# A nanobody against ImmR, mutation by mutation

The target is ImmR, a helix-turn-helix transcriptional regulator from Bacteroidota; the sequence shown may be a single domain of it. The site spans its first helix, a later loop and helix, and its C-terminal end.

Target: METQALKELGRIIREKREEKGLTQIEVADKAELDRNYIGMVERGERNPSYLSLIKIAKGLNITVDQLIKP

Starting nanobody: QVQLVESGGGSVQAGGSLRLSCAASGTISEFNTVGWFRQAPGKEREGVAALFVEVGLTYYADSVKGRFTVSLDNAKNTVYLQMNSLKPEDTALYYCAAQKPLSLWIFRPENYTYWGQGTQVTVSA

Here is the predicted structure of the unmutated complex.
């Protein structure tokens, strides 16, 4: 249950990153996060806080609202 | 464990207002999201409103946007749903729910772990 939710979150972030043509390292650098963090989140190995999600969105050059799925 | 208890339901005439409360037995700030859902007879449970607890961001279903407002009182460990300009189609059993692992699908019931028992809202024509 929790692992599935984290993998789904990671899949959404990976999809957006690839759509933008960015590497995990480029996103991490722009987000000012550890260079391994994006990869861990994308693989479902981390449960980011909402504040960390804002940083990831900054790294993707989008607003967090563009990640939210109604 | 964590328990959610809704209150404030009742009967009103169309155009009226009600305020629902969702009281948590644990610390509500431990959740990423609190959501309000509703289920009318013969229909699927649908998302109504959601609150990202940490930052206070809110989201609404199109059918209630501009009429409903969700808010948080951290001191009372309670989330509210203010429902204005109520319509007969708002008649439903209303649930609050909480999700702990962050999910970007804010209106999927299966992503919410904790649920209240529901409070009935009935709006007469």
């Amino acid at each position: 249950m929790e692992t599935q939710a984290l993998k789904e979150l990671g899949r959404i972030i990976r999809e957006k990153r690839e759509e933008k043509g960015l590497t995990q390292i480029e996103v991490a650098d722009k987000a000012e996060l550890d260079r391994n963090y994006i990869g861990m989140v994308e693989r479902g190995e981390r449960n980011p806080s909402y504040l960390s999600l804002i940083k990831i969105a900054k790294g993707l050059n989008i607003t967090v609202d563009q990640l939210i799925k109604p | 464990q964590v328990q959610l208890v809704e209150s404030g339901g009742g009967s009103v005439q169309a155009g009226g207002s009600l305020r629902l409360s969702c009281a948590a037995s644990g610390t509500i700030s431990e959740f990423n999201t609190v959501g309000w859902f509703r289920q009318a007879p013969g229909k699927e449970r649908e998302g109504v409103a959601a609150l990202f607890v940490e930052v206070g961001l809110t989201y609404y279903a199109d059918s209630v946007k501009g009429r409903f407002t969700v808010s948080l009182d951290n001191a009372k460990n309670t989330v509210y749903l203010q429902m204005n300009s109520l319509k007969p189609e708002d008649t439903a059993l209303y649930y609050c729910a909480a999700q702990k692992p962050l999910s970007l699908w804010i209106f999927r019931p299966e992503n919410y772990t904790y649920w209240g028992q529901g409070t009935q809202v009935t709006v007469s024509a």

Residues are numbered sequentially along each chain, without an antibody numbering scheme. Every structure here, and every gain, loss or tie, is computed rather than measured. Each trial mutates the incumbent, the best nanobody so far.

## CDR3 across the helical face

Trial 1. How does P101N/I106H/R108Y fare? In CDR3, Pro101 touches target Glu2, and Arg108 forms a salt bridge with target Glu8. Ile106 lies against target Ile68 and Pro70, its backbone hydrogen-bonded to that of target Lys69.

Prediction: The variant underperforms in silico and cannot be placed reliably on the target. Losing the charge pair or nonpolar packing could be responsible, but the mutations cannot be judged separately.

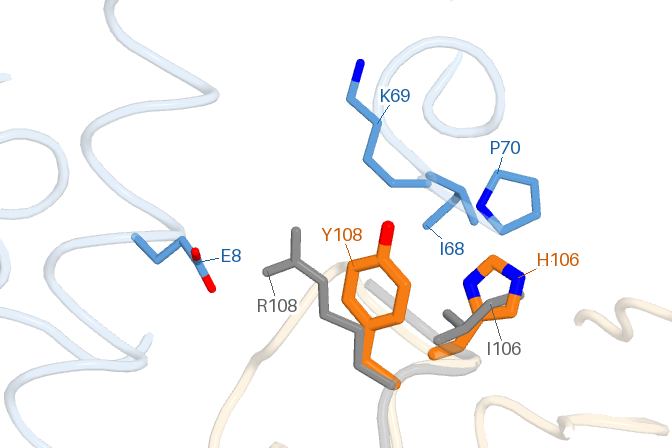
I106H and R108Y overlaid on the earlier pose near target Glu8, Ile68, Lys69 and Pro70, with old side chains gray, new ones orange and target residues blue. These views use one predicted model apiece and draw its polar contacts as dashes; a bond that most other predictions lack is treated as absent in the text.

Trial 2. What comes of L102M? Binder Leu102 nestles against target Leu9 and Leu53, and its backbone hydrogen-bonds to target Asn47.

Prediction: It roughly ties in silico, so the incumbent stays. The flexible methionine keeps those contacts and reaches target Pro48, Ser49 and Tyr50, while binder Tyr59 gains a hydrogen bond to Tyr50. The contacts do not explain why this brings no benefit.

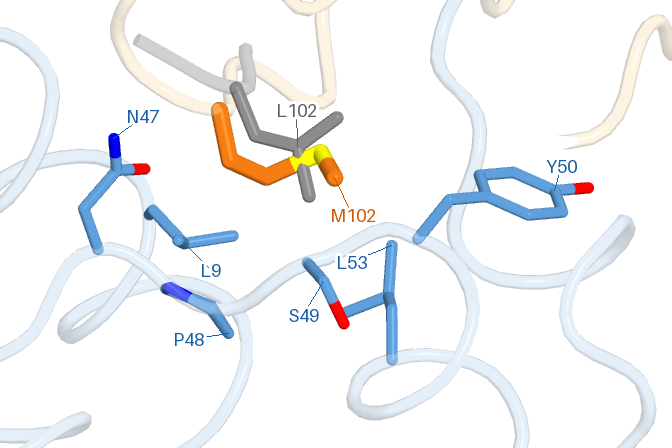
L102M among target Leu9, Asn47, Pro48, Ser49, Tyr50 and Leu53.

Trial 3. What about N32G/L102R/F107D? In CDR1, Asn32 grazes target Asn47; in CDR3, Leu102 meets target Leu9 and Leu53, and Phe107 rests on target Pro70.

Prediction: In silico, this combination underperforms the incumbent, and no dependable pose emerges. Charges at two nonpolar contacts are plausible culprits, though neither is tested alone.

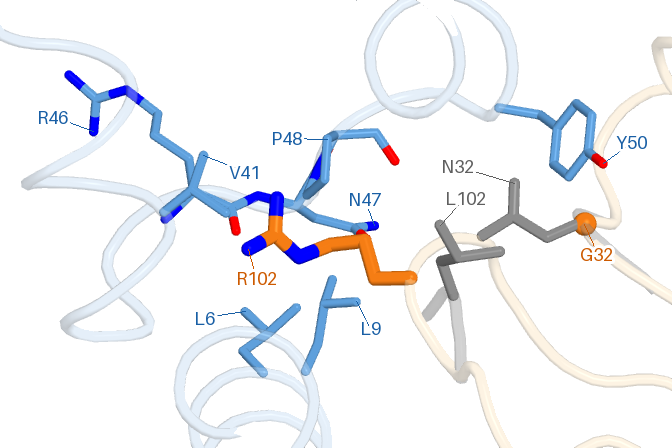
L102R and N32G overlaid on the earlier pose near target Leu9, Asn47, Pro48 and Tyr50.

Trial 4. How does L102F/I106F/F107Y compare? Binder Leu102 contacts target Leu9 and Leu53, while binder Ile106 and Phe107 cover the target's tail around Pro70.

Prediction: The trio underperforms in silico, with its position on the target uncertain. Rigid rings may fit poorly where aliphatic side chains sat, but no single mutation can be blamed.

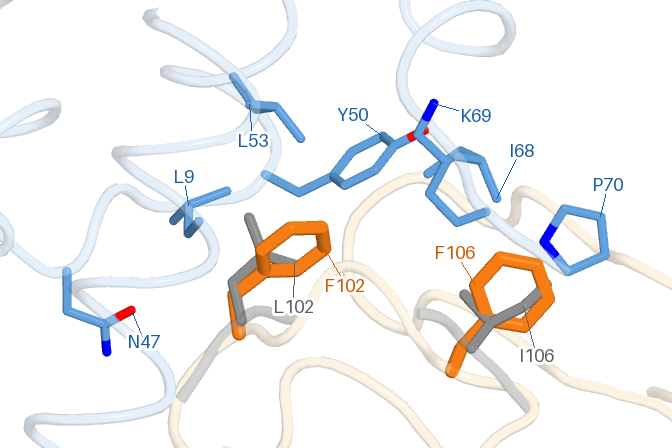
L102F and I106F overlaid on the earlier pose near target Leu9, Leu53, Ile68 and Pro70.

## Around target Tyr50 and the neighboring helices

Trial 5. What follows from L57A/L102M/W105Y? Leu57 in CDR2 touches target Tyr50. In CDR3, Leu102 meets target Leu9 and Leu53, and Trp105 lies against target Glu8, Ile12 and Lys69.

Prediction: This design outperforms the incumbent by a wide margin in silico and replaces it. Ala57 and Tyr105 keep their predecessors' partners, and Met102 extends to target Pro48, Ser49 and Tyr50. New hydrogen bonds join binder Glu54 to the target Leu51 backbone, binder Tyr59 to target Tyr50, and the binder Lys100 backbone to target Asn47. Smaller side chains may let the loops settle better, but the credit belongs to the set.

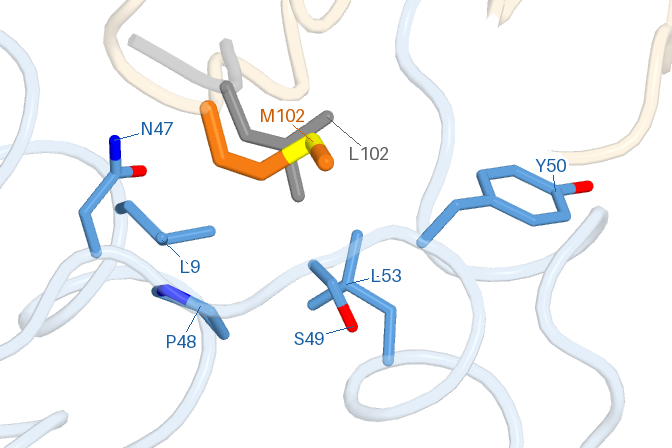
L102M beside target Leu9, Asn47, Pro48, Ser49, Tyr50 and Leu53.

Trial 6. What does P101V do? Binder Pro101 now touches Glu2, Ala5 and Leu6 near the target's N-terminus.

Prediction: Valine outperforms proline in silico and is carried forward. It contacts target Glu2 and Leu6 without adding a partner, so contacts alone do not explain the gain. Perhaps it frees the backbone while retaining nonpolar bulk.

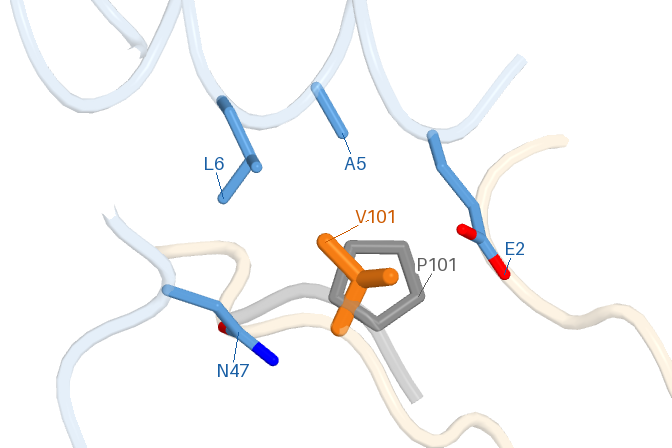
P101V near target Glu2, Ala5, Leu6 and Asn47.

Trial 7. What happens with the reversion M102L? Binder Met102 spans target Leu9, Pro48, Ser49, Tyr50 and Leu53.

Prediction: The reversion underperforms heavily in silico. Leucine keeps the backbone bond to target Asn47 but loses target Ser49 and Tyr50. Since the two residues tie in trial 2, methionine's reach appears to pay only alongside the other mutations now present.

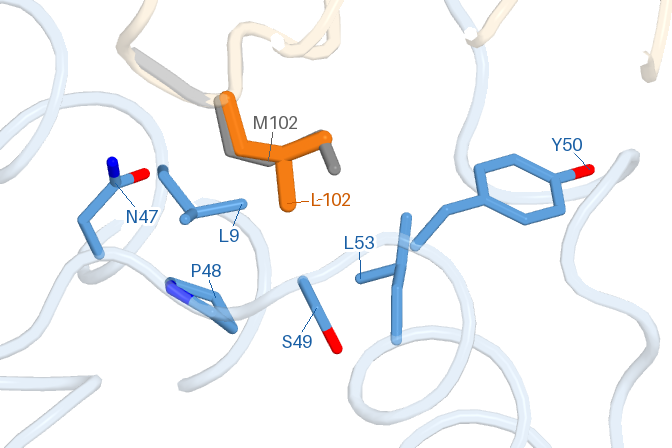
M102L among target Leu9, Pro48, Ser49, Tyr50 and Leu53.

Trial 8. How does Y59L/Y105D/I106Y perform? Tyr59 in CDR2 hydrogen-bonds to target Tyr50 and Asp65 and leans on target Ile68. Binder Tyr105 touches target Glu8, Ile12 and Lys69, and binder Ile106 meets target Ile68 and Pro70.

Prediction: It underperforms severely in silico, yielding no trustworthy pose. Leucine cannot make tyrosine's hydrogen bonds, and aspartate may repel target Glu8, but the individual effects remain unresolved.

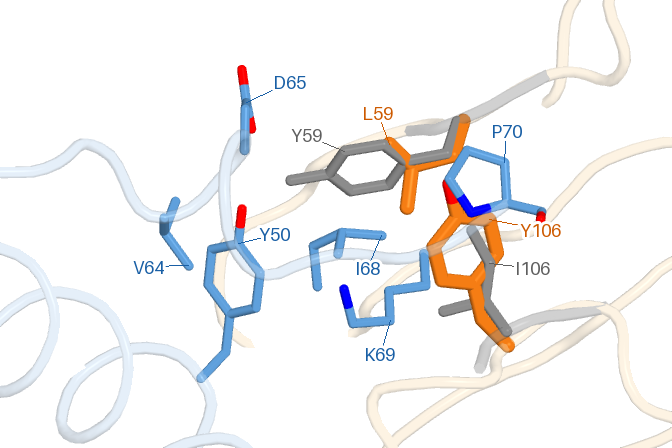
Y59L and I106Y overlaid on the earlier pose near target Tyr50, Asp65, Ile68 and Pro70.

Trial 9. What about Y59N alone? Binder Tyr59 bridges target Tyr50 and Asp65 while lying against target Ile68.

Prediction: Asparagine underperforms tyrosine in silico. It only brushes target Ile68, and although binder Leu104 now touches that residue, binder Ile106 loses its backbone bond to target Lys69. Asparagine is probably too short to reach tyrosine's polar partners.

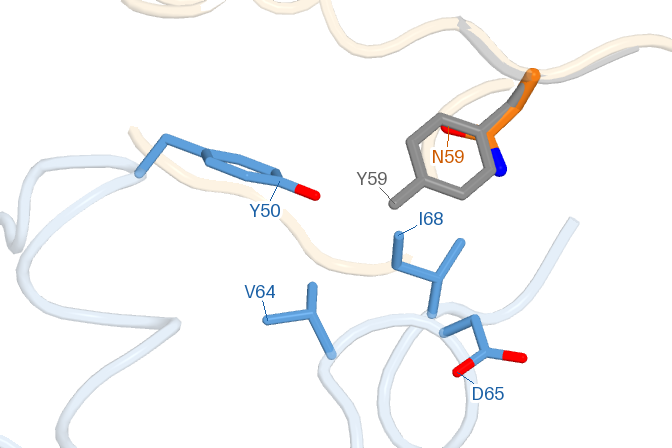
Y59N near target Tyr50, Val64, Asp65 and Ile68.

## Along the target's first helix

Trial 10. What is the effect of V101G? Binder Val101 sits against target Glu2 and Leu6.

Prediction: In silico, the mutant underperforms. Glycine loses those contacts and only skims target Asn47. Together with trial 6, this suggests that backbone freedom is not enough without a side chain to pack.

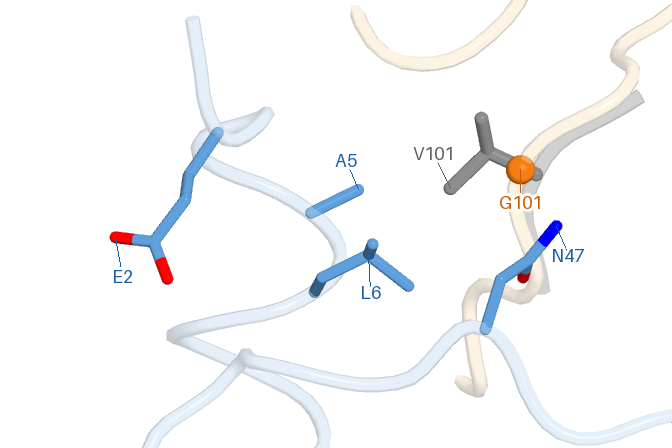
V101G near target Glu2, Ala5, Leu6 and Asn47.

Trial 11. Where does Y105I land? Binder Tyr105 covers target Glu8, Ile12 and Lys69.

Prediction: The two designs are about level in silico, and tyrosine stays. Isoleucine retains target Glu8 and Ile12 but not Lys69, suggesting that nonpolar bulk against the helix suffices without a ring.

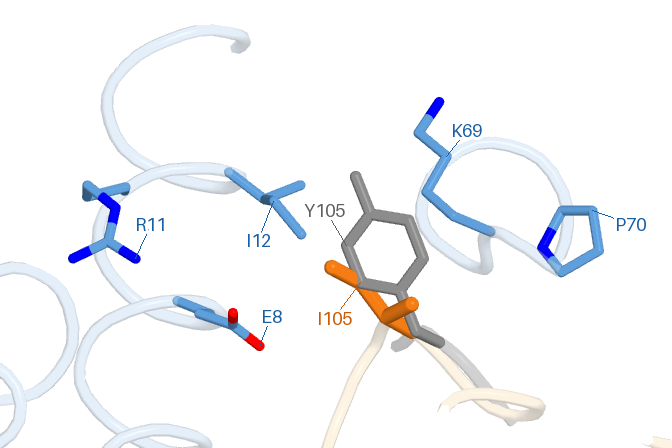
Y105I near target Glu8, Ile12 and Lys69.

Trial 12. What does N111F bring? Asn111 in CDR3 makes only glancing contact with target Ala5.

Prediction: It performs much like the incumbent in silico and is not kept. Phenylalanine lies on target Ala5 and Glu8, and some packing appears elsewhere. However, binder Arg108 loses its salt bridge, and binder Lys100 and Ile106 lose their backbone bonds. Gains and losses may cancel.

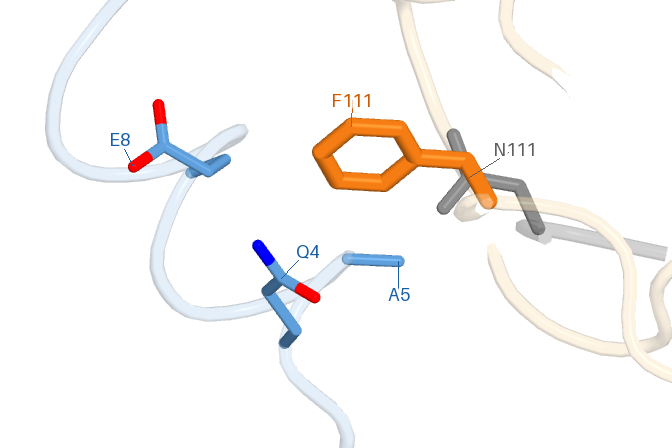
N111F beside target Gln4, Ala5 and Glu8.

Trial 13. How does V101P/Y105S/I106V turn out? Binder Val101 touches target Glu2 and Leu6, binder Tyr105 covers target Glu8, Ile12 and Lys69, and binder Ile106 meets target Ile68 and Pro70.

Prediction: This set greatly underperforms in silico. Pro101 regains target Ala5, Ser105 trades its packing for a hydrogen bond to target Glu8, and Val106 loses target Pro70. Binder Arg108 and Asn111 also gain contacts with Glu8. Lost nonpolar coverage may add to the proline disadvantage seen in trial 6.

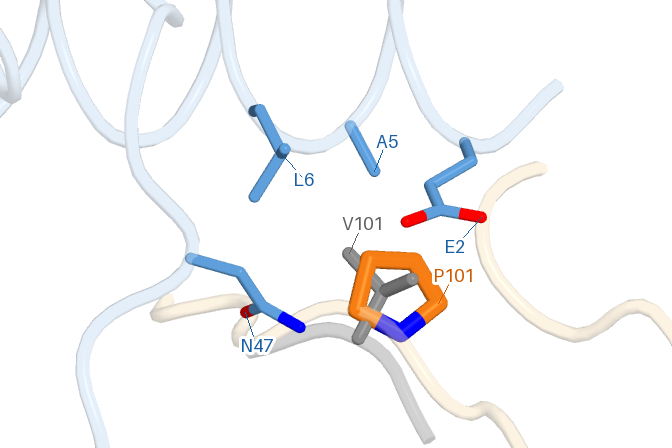
V101P near target Glu2, Ala5, Leu6 and Asn47.

## Backbone contacts and their surroundings

Trial 14. What results from E54Y? Glu54 in CDR2 hydrogen-bonds to the backbone of target Tyr50 and Leu51 and rests against Leu51.

Prediction: Tyrosine underperforms by a large margin in silico. It still touches target Leu51, but the hydrogen bonds vanish. Glutamate probably caps the start of this helix, where exposed backbone NH groups suit a negative charge.

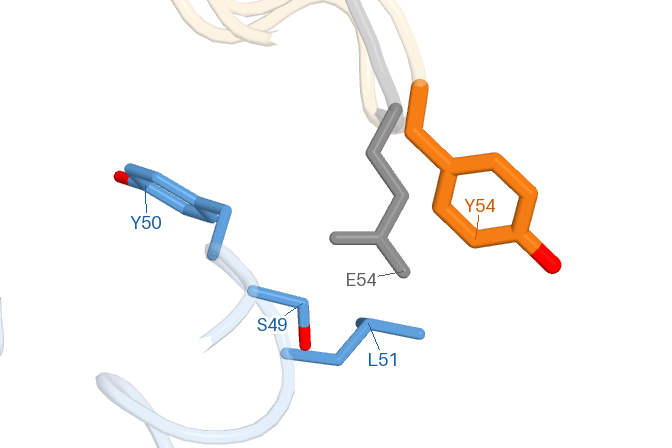
E54Y beside target Ser49, Tyr50 and Leu51.

Trial 15. How does I106G fare? Binder Ile106 lies on target Ile68 and Pro70 and pairs with the backbone of target Lys69.

Prediction: In silico, it underperforms sharply. Glycine just grazes target Lys69 and Pro70, and the backbone bond goes, despite new packing by binder Tyr59 and Leu104. Isoleucine likely supplies both nonpolar surface and an extended backbone suited to pairing.

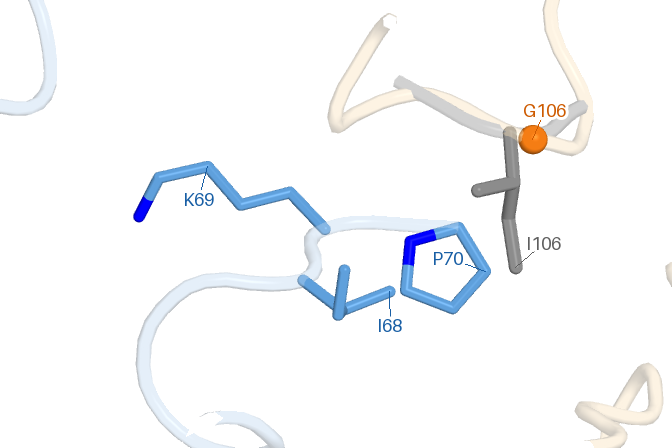
I106G near target Ile68, Lys69 and Pro70.

Trial 16. What does S103A change? Ser103 in CDR3 has no consistent contact with the target.

Prediction: Alanine outperforms serine in silico and joins the incumbent. It only brushes target Ala5, which hardly explains the gain. Removing a hydroxyl beside a nonpolar surface may help.

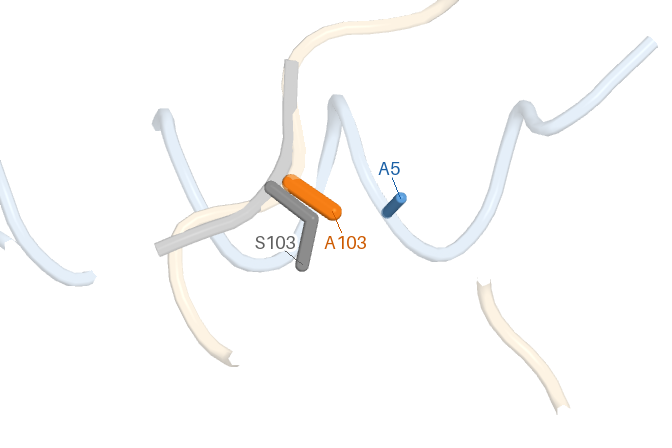
S103A near target Ala5.

## The resulting interface

The best design overall carries L57A/P101V/L102M/S103A/W105Y. It far outperforms the starting nanobody in silico, and its interface is predicted with confidence.

Final nanobody: QVQLVESGGGSVQAGGSLRLSCAASGTISEFNTVGWFRQAPGKEREGVAALFVEVGATYYADSVKGRFTVSLDNAKNTVYLQMNSLKPEDTALYYCAAQKVMALYIFRPENYTYWGQGTQVTVSA

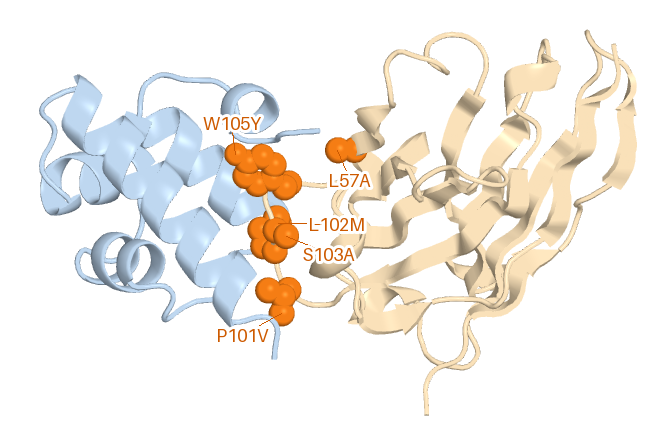
The whole final complex, with the target pale blue, the binder pale orange and side chains that differ from the start as orange spheres.

## What ImmR wants from a binder

The predictions favor a nonpolar CDR3 core: valine at 101 against target Leu6, methionine at 102 reaching from target Leu9 to Tyr50 in this background, and alanine at 103. Position 105 accepts tyrosine or isoleucine, and 106 favors isoleucine against target Ile68. Binder Leu104, never mutated, contacts target Leu9, Ile12, Leu53 and Leu67 and, like Ile106, pairs with the target Lys69 backbone.

Around that core, they favor binder Glu54 at the backbone of target Tyr50 and Leu51, and binder Tyr59 bridging target Tyr50 and Asp65. Binder Ala57, Phe107 and the Arg108 salt bridge to target Glu8 are present too, though never tested singly.

They disfavor glycine at binder positions 101 and 106, proline at 101, tyrosine at 54 and asparagine at 59. Charges at 102, 105 or 107 and rings at 102 or 106 also warrant caution, although that evidence comes only from combined mutations.